# Designing a minibinder for a MerR family regulator

The target is a MerR family transcriptional regulator from Streptosporangiaceae.

Target sequence: MAAEPLTASQVANRLRVPVSRVYVWAHRYQARKARRGRTVYYDWHDLKTIERCIRLGQPVPETPQERDQLRAHAAA

Starting binder: SNEGFELDEDEAADFVGQQVPEIGKRFAKSPDDKLSKKQLRKLLRELNKKVRKYVRELAKEHGLSKKEARAIRRRLSKLARGQVKEYAKLLAQ

Here is the predicted structure of the unmutated complex.
């Protein structure tokens, strides 16, 4: 289940990127998502971590769980 | 049917997004290799086949007219081109 659920459009708006880029990131890196009715929601924190790794030229961890661990380590 | 059916753009764009890396990996030696212009054209051609099938299924499920189905296919083809462009940019990084 996504921790802070946002649509791809909402994520794109927050990150100031084209929505197509968000879909590409989400599917290349298997971003955490959940469906409510017909609408697909992505985990904001997961996509934000993907974006940050790409922006900083760092390897993007391949799974949402690895990205969770990355965030937890940075917060410690 | 009239103007009653409303395409959920997020659902459709997610469907298209699921197809892009699945098709793209067929054309590259490894999953992160840059794709040539020729390979990207082939990818888009295959993606548009998936889009046409998706639209046919929507039309059957919702009783869409030929005009309605054609409009949806054009919208999804535009989405497909945009996502392929972003995929190419990601592989080039």
């Amino acid at each position: 289940m996504a921790a802070e659920p946002l649509t791809a459009s909402q994520v794109a708006n927050r990150l100031r990127v084209p929505v197509s880029r968000v879909y590409v990131w989400a599917h290349r890196y298997q971003a955490r998502k959940a469906r409510r009715g017909r609408t697909v929601y992505y985990d904001w924190h997961d996509l934000k971590t993907i974006e940050r790794c790409i922006r900083l030229g760092q390897p993007v961890p391949e799974t949402p769980q690895e990205r969770d661990q990355l965030r937890a380590h940075a917060a410690a | 049917s009239n103007e009653g059916f409303e395409l959920d753009e997020d659902e459709a764009a997610d469907f298209v997004g699921q197809q892009v890396p699945e098709i793209g990996k067929r054309f590259a030696k490894s999953p992160d290799d840059k794709l040539s212009k020729k390979q990207l054209r082939k990818l888009l051609r295959e993606l548009n086949k998936k889009v046409r099938k998706y639209v046919r299924e929507l039309a059957k499920e919702h009783g869409l007219s030929k005009k309605e189905a054609r409009a949806i296919r054009r919208r999804l083809s535009k989405l497909a081109r945009g996502q392929v462009k972003e995929y190419a940019k990601l592989l080039a990084q």

All structures and binding outcomes here are computed, and none is measured.

## Variant 1

Q: What does E9P+D14S+G17N do to helix 1 of the starting design, our initial reference?

A: Predicted affinity falls sharply, and the model cannot place the binder reliably. In the reference, binder D14 hydrogen-bonds to target H27 and Y42 and forms a salt bridge with K33. Serine lacks that charge, and proline may strain the helix, but the effects cannot be separated.

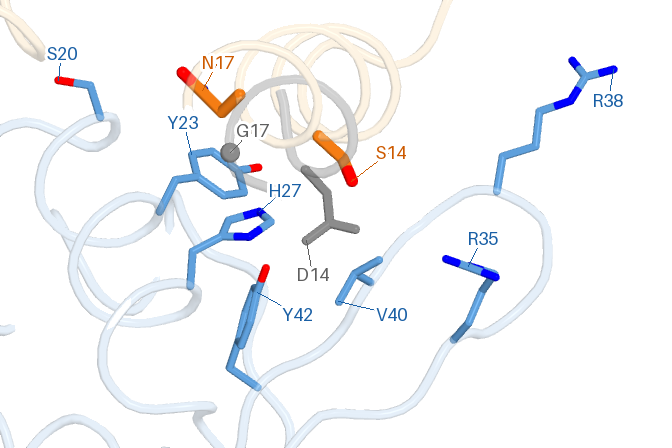
D14S and G17N near target Y23, H27 and Y42, with old side chains gray, new ones orange and target residues blue. Here and below, any dashes link polar atoms that lie close in one sampled model; a bond that most other predictions lack is treated as absent in the text.

## Variant 2

Q: How does D8E+Q18Y+P21L+E86W fare?

A: It is far less likely to bind, by the model, which finds no convincing arrangement. Binder Q18 and P21 normally lie against target H27, while E86, in helix 3, pairs with target R21. Tryptophan cannot make that salt bridge, and the larger side chains may crowd the interface.

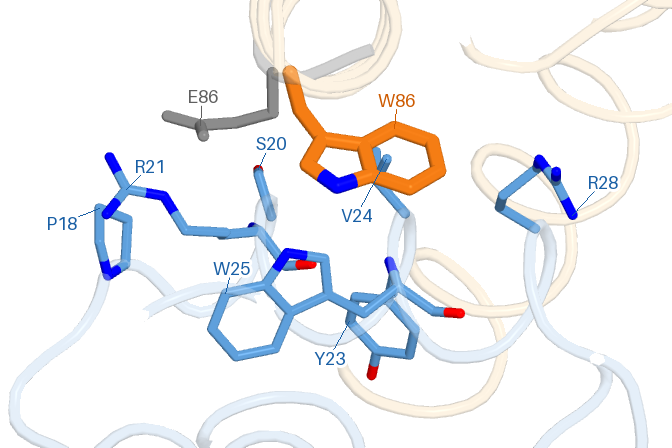
E86W, overlaid on the earlier pose, near target S20, R21 and V24.

## Variant 3

Q: What about D8T+D14T+R73A?

A: The set is predicted to be very harmful, leaving no dependable complex. Binder D8, in a loop, only grazes the target, R73 has no lasting contact, and threonine removes the charge that pairs D14 with target K33. Which change matters is unresolved.

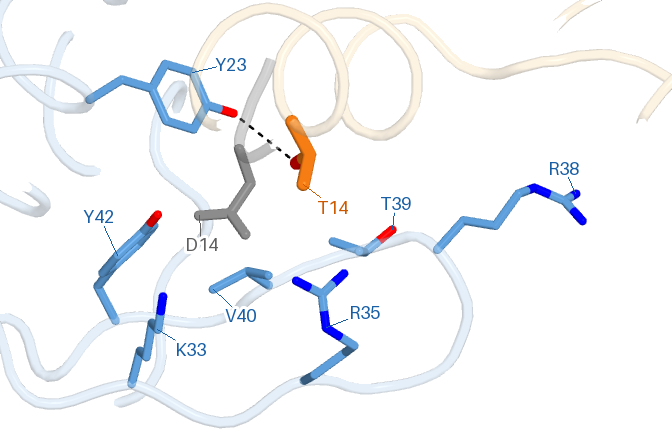
D14T near target Y23, K33 and V40.

## Variant 4

Q: What follows from A13N+Q83H+L90Y?

A: Predicted affinity rises, and this becomes the reference. Binder N13 adds a backbone hydrogen bond with target Y23. In helix 3, H83 touches both S20 and Y23 of the target, while Y90 keeps only V24 of leucine's partners. The binder shifts, with D14 giving up its K33 salt bridge and bonding to Y23. A closer fit around that tyrosine may explain the gain.

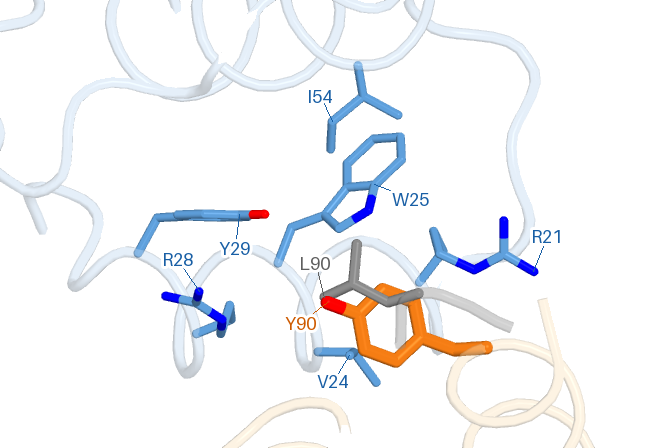
L90Y near target V24, W25 and R28.

## Variant 5

Q: Where does E22D+Y54R+H83V take us?

A: Predicted affinity drops steeply, and no trustworthy placement emerges. Shortening binder E22 could break its hydrogen bond to target H27, and valine lacks the ring H83 sets against target Y23. In helix 2, R54 may also repel target R38.

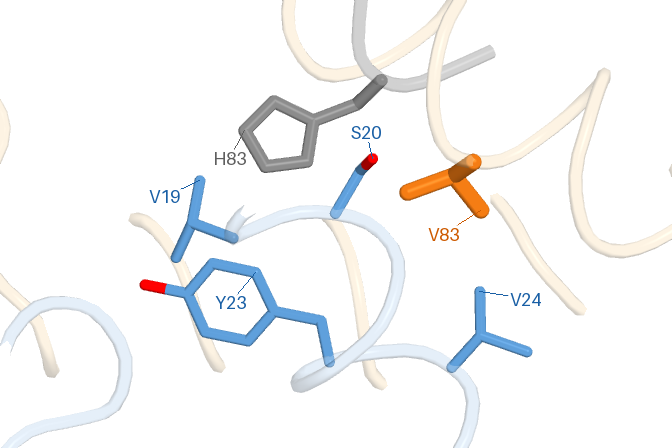
H83V near target S20 and Y23.

## Variant 6

Q: How does E11H+D14L+Q93K compare?

A: It is expected to reduce affinity greatly, and its position on the target is uncertain. Histidine removes the acid pairing binder E11 with target R38, and leucine's side chain cannot hydrogen-bond to target Y23 or the V40 backbone. The terminal lysine may add repulsion from target R21.

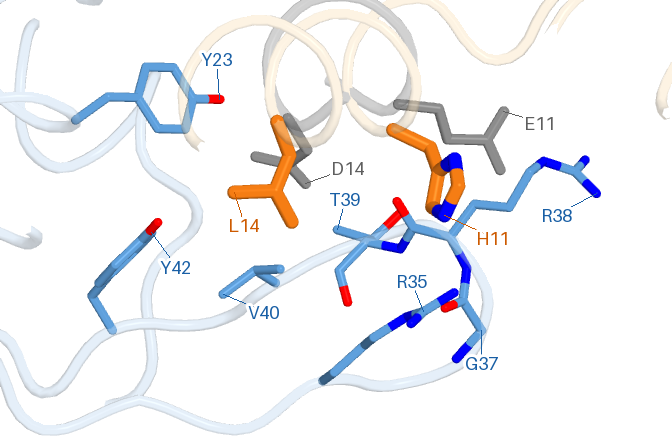
D14L and E11H, overlaid on the earlier pose, near target Y23, R38 and V40.

## Variant 7

Q: What happens with E11D+Q18V+K25S in helix 1?

A: These mutations are predicted to be harmless but no improvement, so the reference stays. Binder D11 trades the salt bridge with target R38 for a hydrogen bond to T39. V18 still meets target Y23, while S25 mostly withdraws from H27. Gains and losses may cancel.

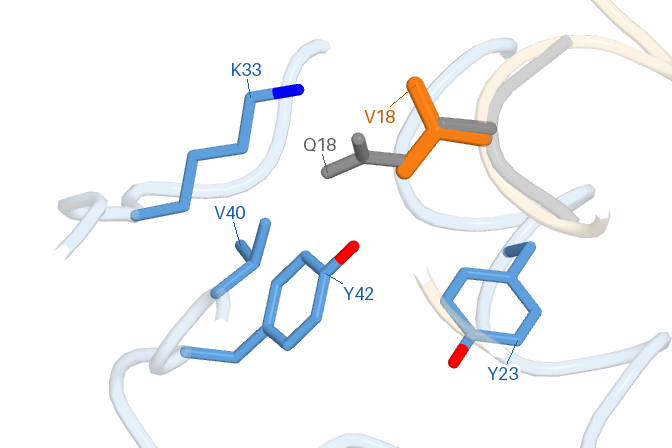
Q18V near target Y23, K33 and V40.

## Variant 8

Q: And F5I+E11I+G82E?

A: The model makes binding far less likely. Binder I11 still rests against target R38 but, unlike D11, offers no polar bond in place of the salt bridge. I5 loses a faint R38 contact, and E82 has no regular target partner, so effects on the binder's fold are also possible.

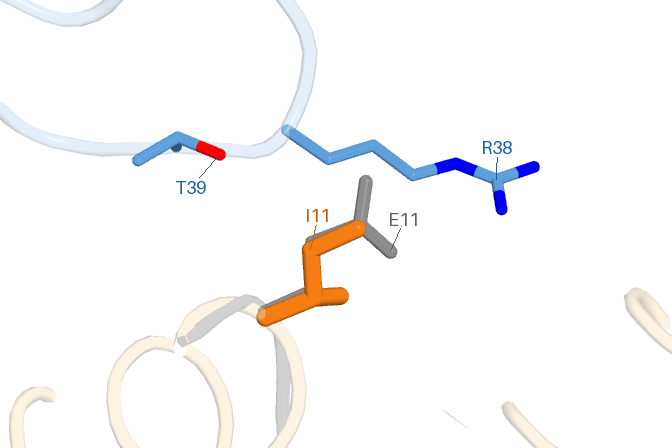
E11I beside target R38 and T39.

## Variant 9

Q: What does Y90M do alone?

A: Predicted affinity falls a long way. Methionine touches target W25 and R28 as well as V24, while binder E22 loses its hydrogen bond to target H27. The contacts do not fully explain so large a loss, though a rigid aromatic ring may seat helix 3 better than a flexible chain.

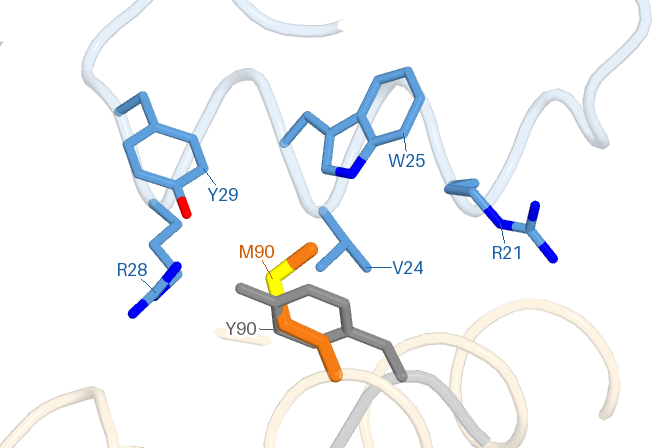
Y90M near target V24, W25 and R28.

## Variant 10

Q: What does Q18E do alone?

A: It is expected to enhance affinity and is carried forward. Glutamate keeps glutamine's contact with target Y23 and adds salt bridges to K33 and R35 on the target's strands. The two side chains are nearly the same shape, so complementary charge is the likely reason.

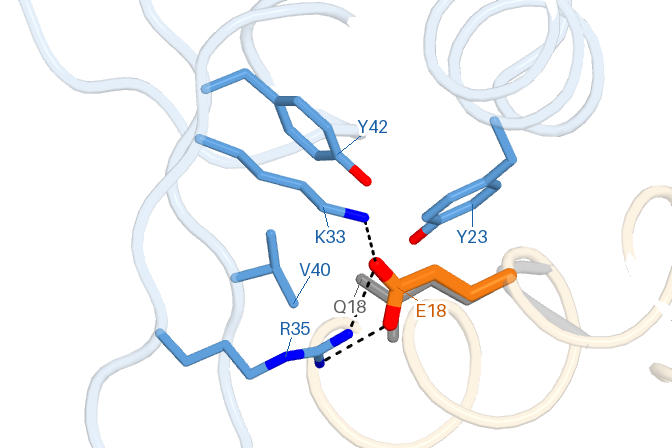
Q18E near target Y23, K33 and R35.

## Variant 11

Q: How does the model judge E3P+D14T+K25D+L91M?

A: The combination is predicted to be helpful and becomes the reference. Binder T14 keeps the backbone hydrogen bonds involving target Y23 and V40 and now also meets T39. D25 hydrogen-bonds to target H27, M91 brushes R28, and P3 makes no lasting contact. Binder Y90 gains a hydrogen bond to target W25.

No single mutation can take the credit. D14T also appears in variant 3, so either its companions or the earlier binding arrangement probably account for that loss.

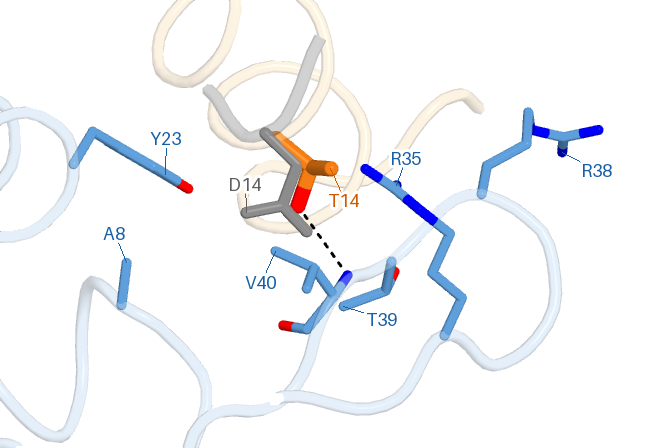
D14T near target Y23, T39 and V40.

## Variant 12

Q: What if N13A+T14D+H83Q+Y90L restores the starting residues at those positions?

A: Predicted affinity falls heavily. Binder positions 13, 14 and 83 all loosen their hold on target Y23, leucine lacks the hydrogen bond to target W25, and binder E11 loses its salt bridge with target R38. The reference seems to depend on these contacts together.

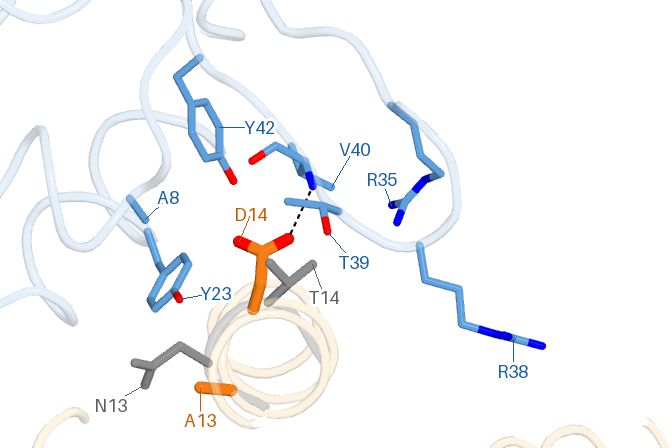
T14D and N13A near target Y23, T39 and V40.

## Variant 13

Q: What comes of D8E+T14V+Y54R+Y90S?

A: These changes are expected to reduce affinity severely. Valine resembles threonine without its hydroxyl, and binder V14 loses the hydrogen bond to the target's V40 backbone. S90 is too small to keep tyrosine's contacts with target V24 and W25, and R54 brings positive charge near target R38. Each could contribute.

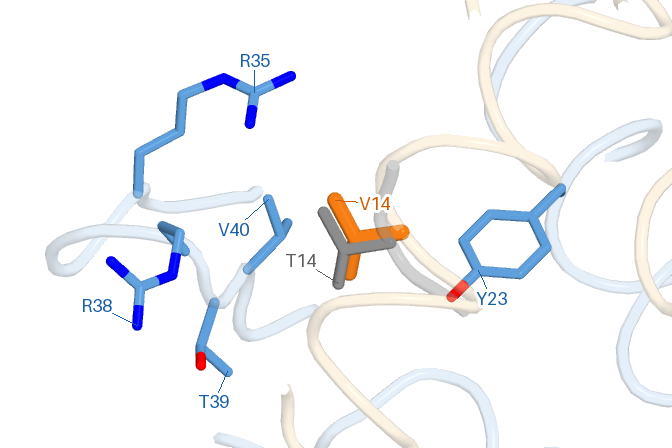
T14V near target Y23, T39 and V40.

## Variant 14

Q: Does E22S, in helix 1, change anything?

A: Predicted affinity is essentially unchanged, and the reference keeps E22. Glutamate lies against target H27, which serine hardly reaches. That contact appears dispensable here, perhaps because binder P21 and D25 also engage the histidine.

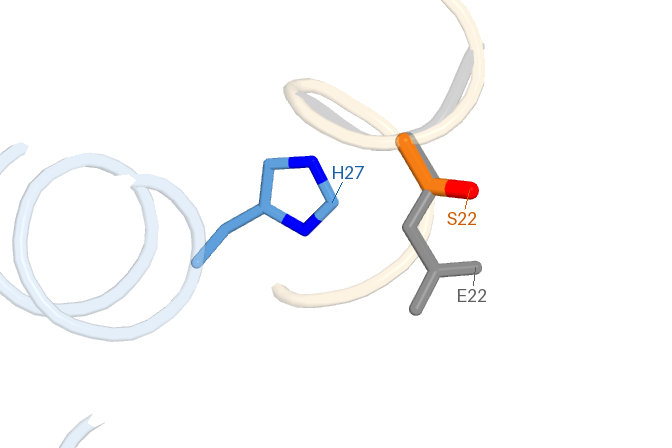
E22S beside target H27.

## Variant 15

Q: What is the effect of L58K in helix 2?

A: It is predicted to be strongly harmful. Leucine only skims target R38, but lysine puts a like charge beside it, and a new salt bridge from binder E61 to that arginine does not compensate. Repulsion is a plausible cause, as is losing a leucine that may support the binder's core.

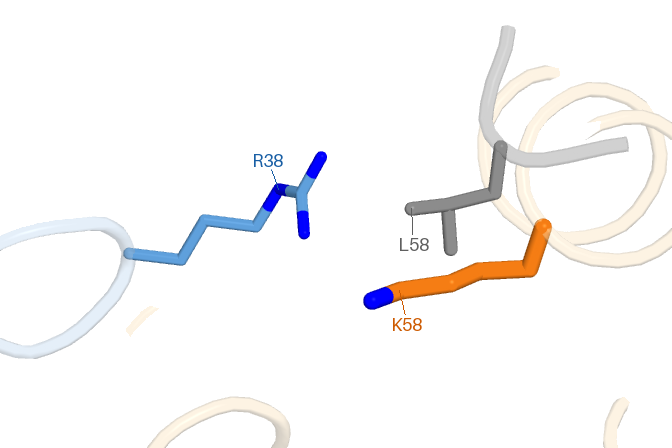
L58K beside target R38.

## Variant 16

Q: How about L7A+N13S+E18A+E22D?

A: Binding becomes much less likely, by the model, which settles on no reliable complex. Alanine cannot form binder E18's salt bridges with target K33 and R35, and serine offers less surface than N13 to target Y23. These look costlier than trimming the peripheral L7 and E22.

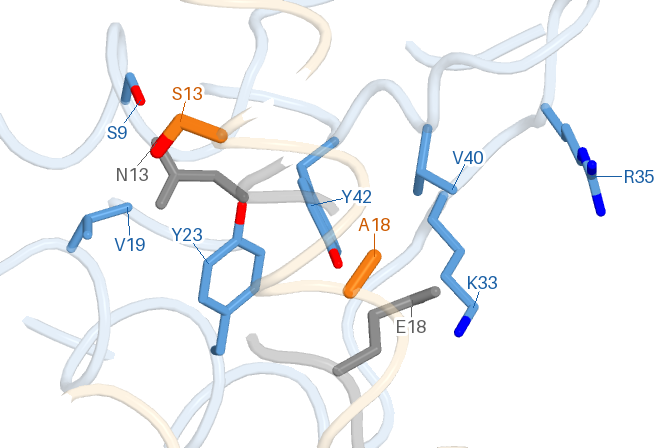
E18A and N13S near target Y23, K33 and R35.

## Variant 17

Q: What results from L7E+T14E+E18W+D25I?

A: Predicted affinity plunges, and the binder's placement is in doubt. Tryptophan removes the charge facing target K33 and R35, and isoleucine's side chain cannot hydrogen-bond to target H27. Glutamate may be too long for binder T14's place against target V40.

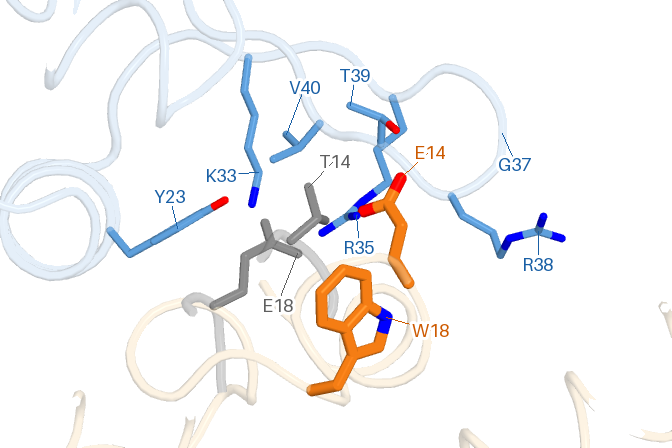
T14E and E18W, overlaid on the earlier pose, near target K33, R35 and V40.

## Variant 18

Q: What does D8A+D25H+Y87W do?

A: It is expected to reduce affinity substantially. Binder H25 touches target H27 without aspartate's hydrogen bond, A8 loses a slight contact with target T39, and W87 meets target V24 as tyrosine does. Binder E86 even gains a salt bridge with target R21, so the contacts explain the drop only partly.

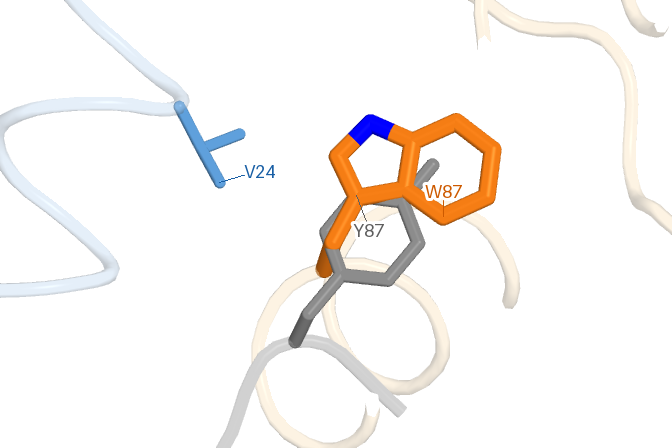
Y87W beside target V24.

## The best design

Variant 11 is best overall, carrying E3P+A13N+D14T+Q18E+K25D+Q83H+L90Y+L91M. Its predicted affinity is far above the starting design's, and the model is confident of its interface.

Final binder: SNPGFELDEDEANTFVGEQVPEIGDRFAKSPDDKLSKKQLRKLLRELNKKVRKYVRELAKEHGLSKKEARAIRRRLSKLARGHVKEYAKYMAQ

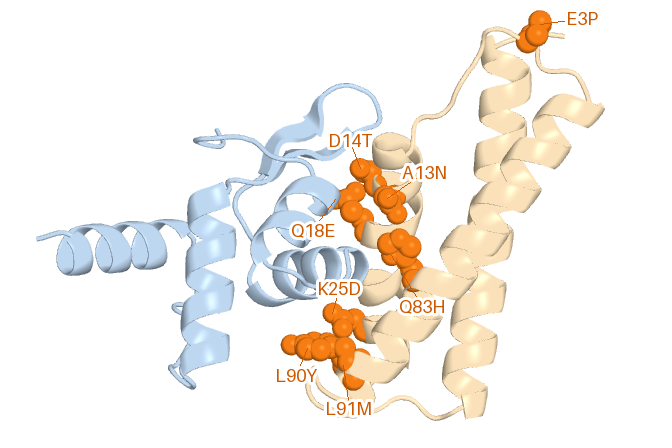
The final complex, with the target pale blue, the binder pale orange and side chains that differ from the start as orange spheres.

## What this target wants

The predictions favor a binder whose helices 1 and 3 meet around target Y23 and V24. In helix 1, they favor glutamate at 18 for target K33 and R35, and an acid at 11 near target R38. Polar N13 and T14 suit target Y23 and the V40 backbone, while D25 hydrogen-bonds to H27. Binder position 22 tolerates serine.

In helix 3, the model favors rings: H83 against target S20 and Y23, Y87 against V24, and Y90 spanning R21, V24 and W25. Single mutations support E18 and Y90 most directly, while most other preferences are inferred from combinations.

The predictions argue against positive charge near target R38, purely hydrophobic side chains at binder positions 11 and 14, bulky aromatics at 18, and exchanging Y90 for a nonaromatic residue.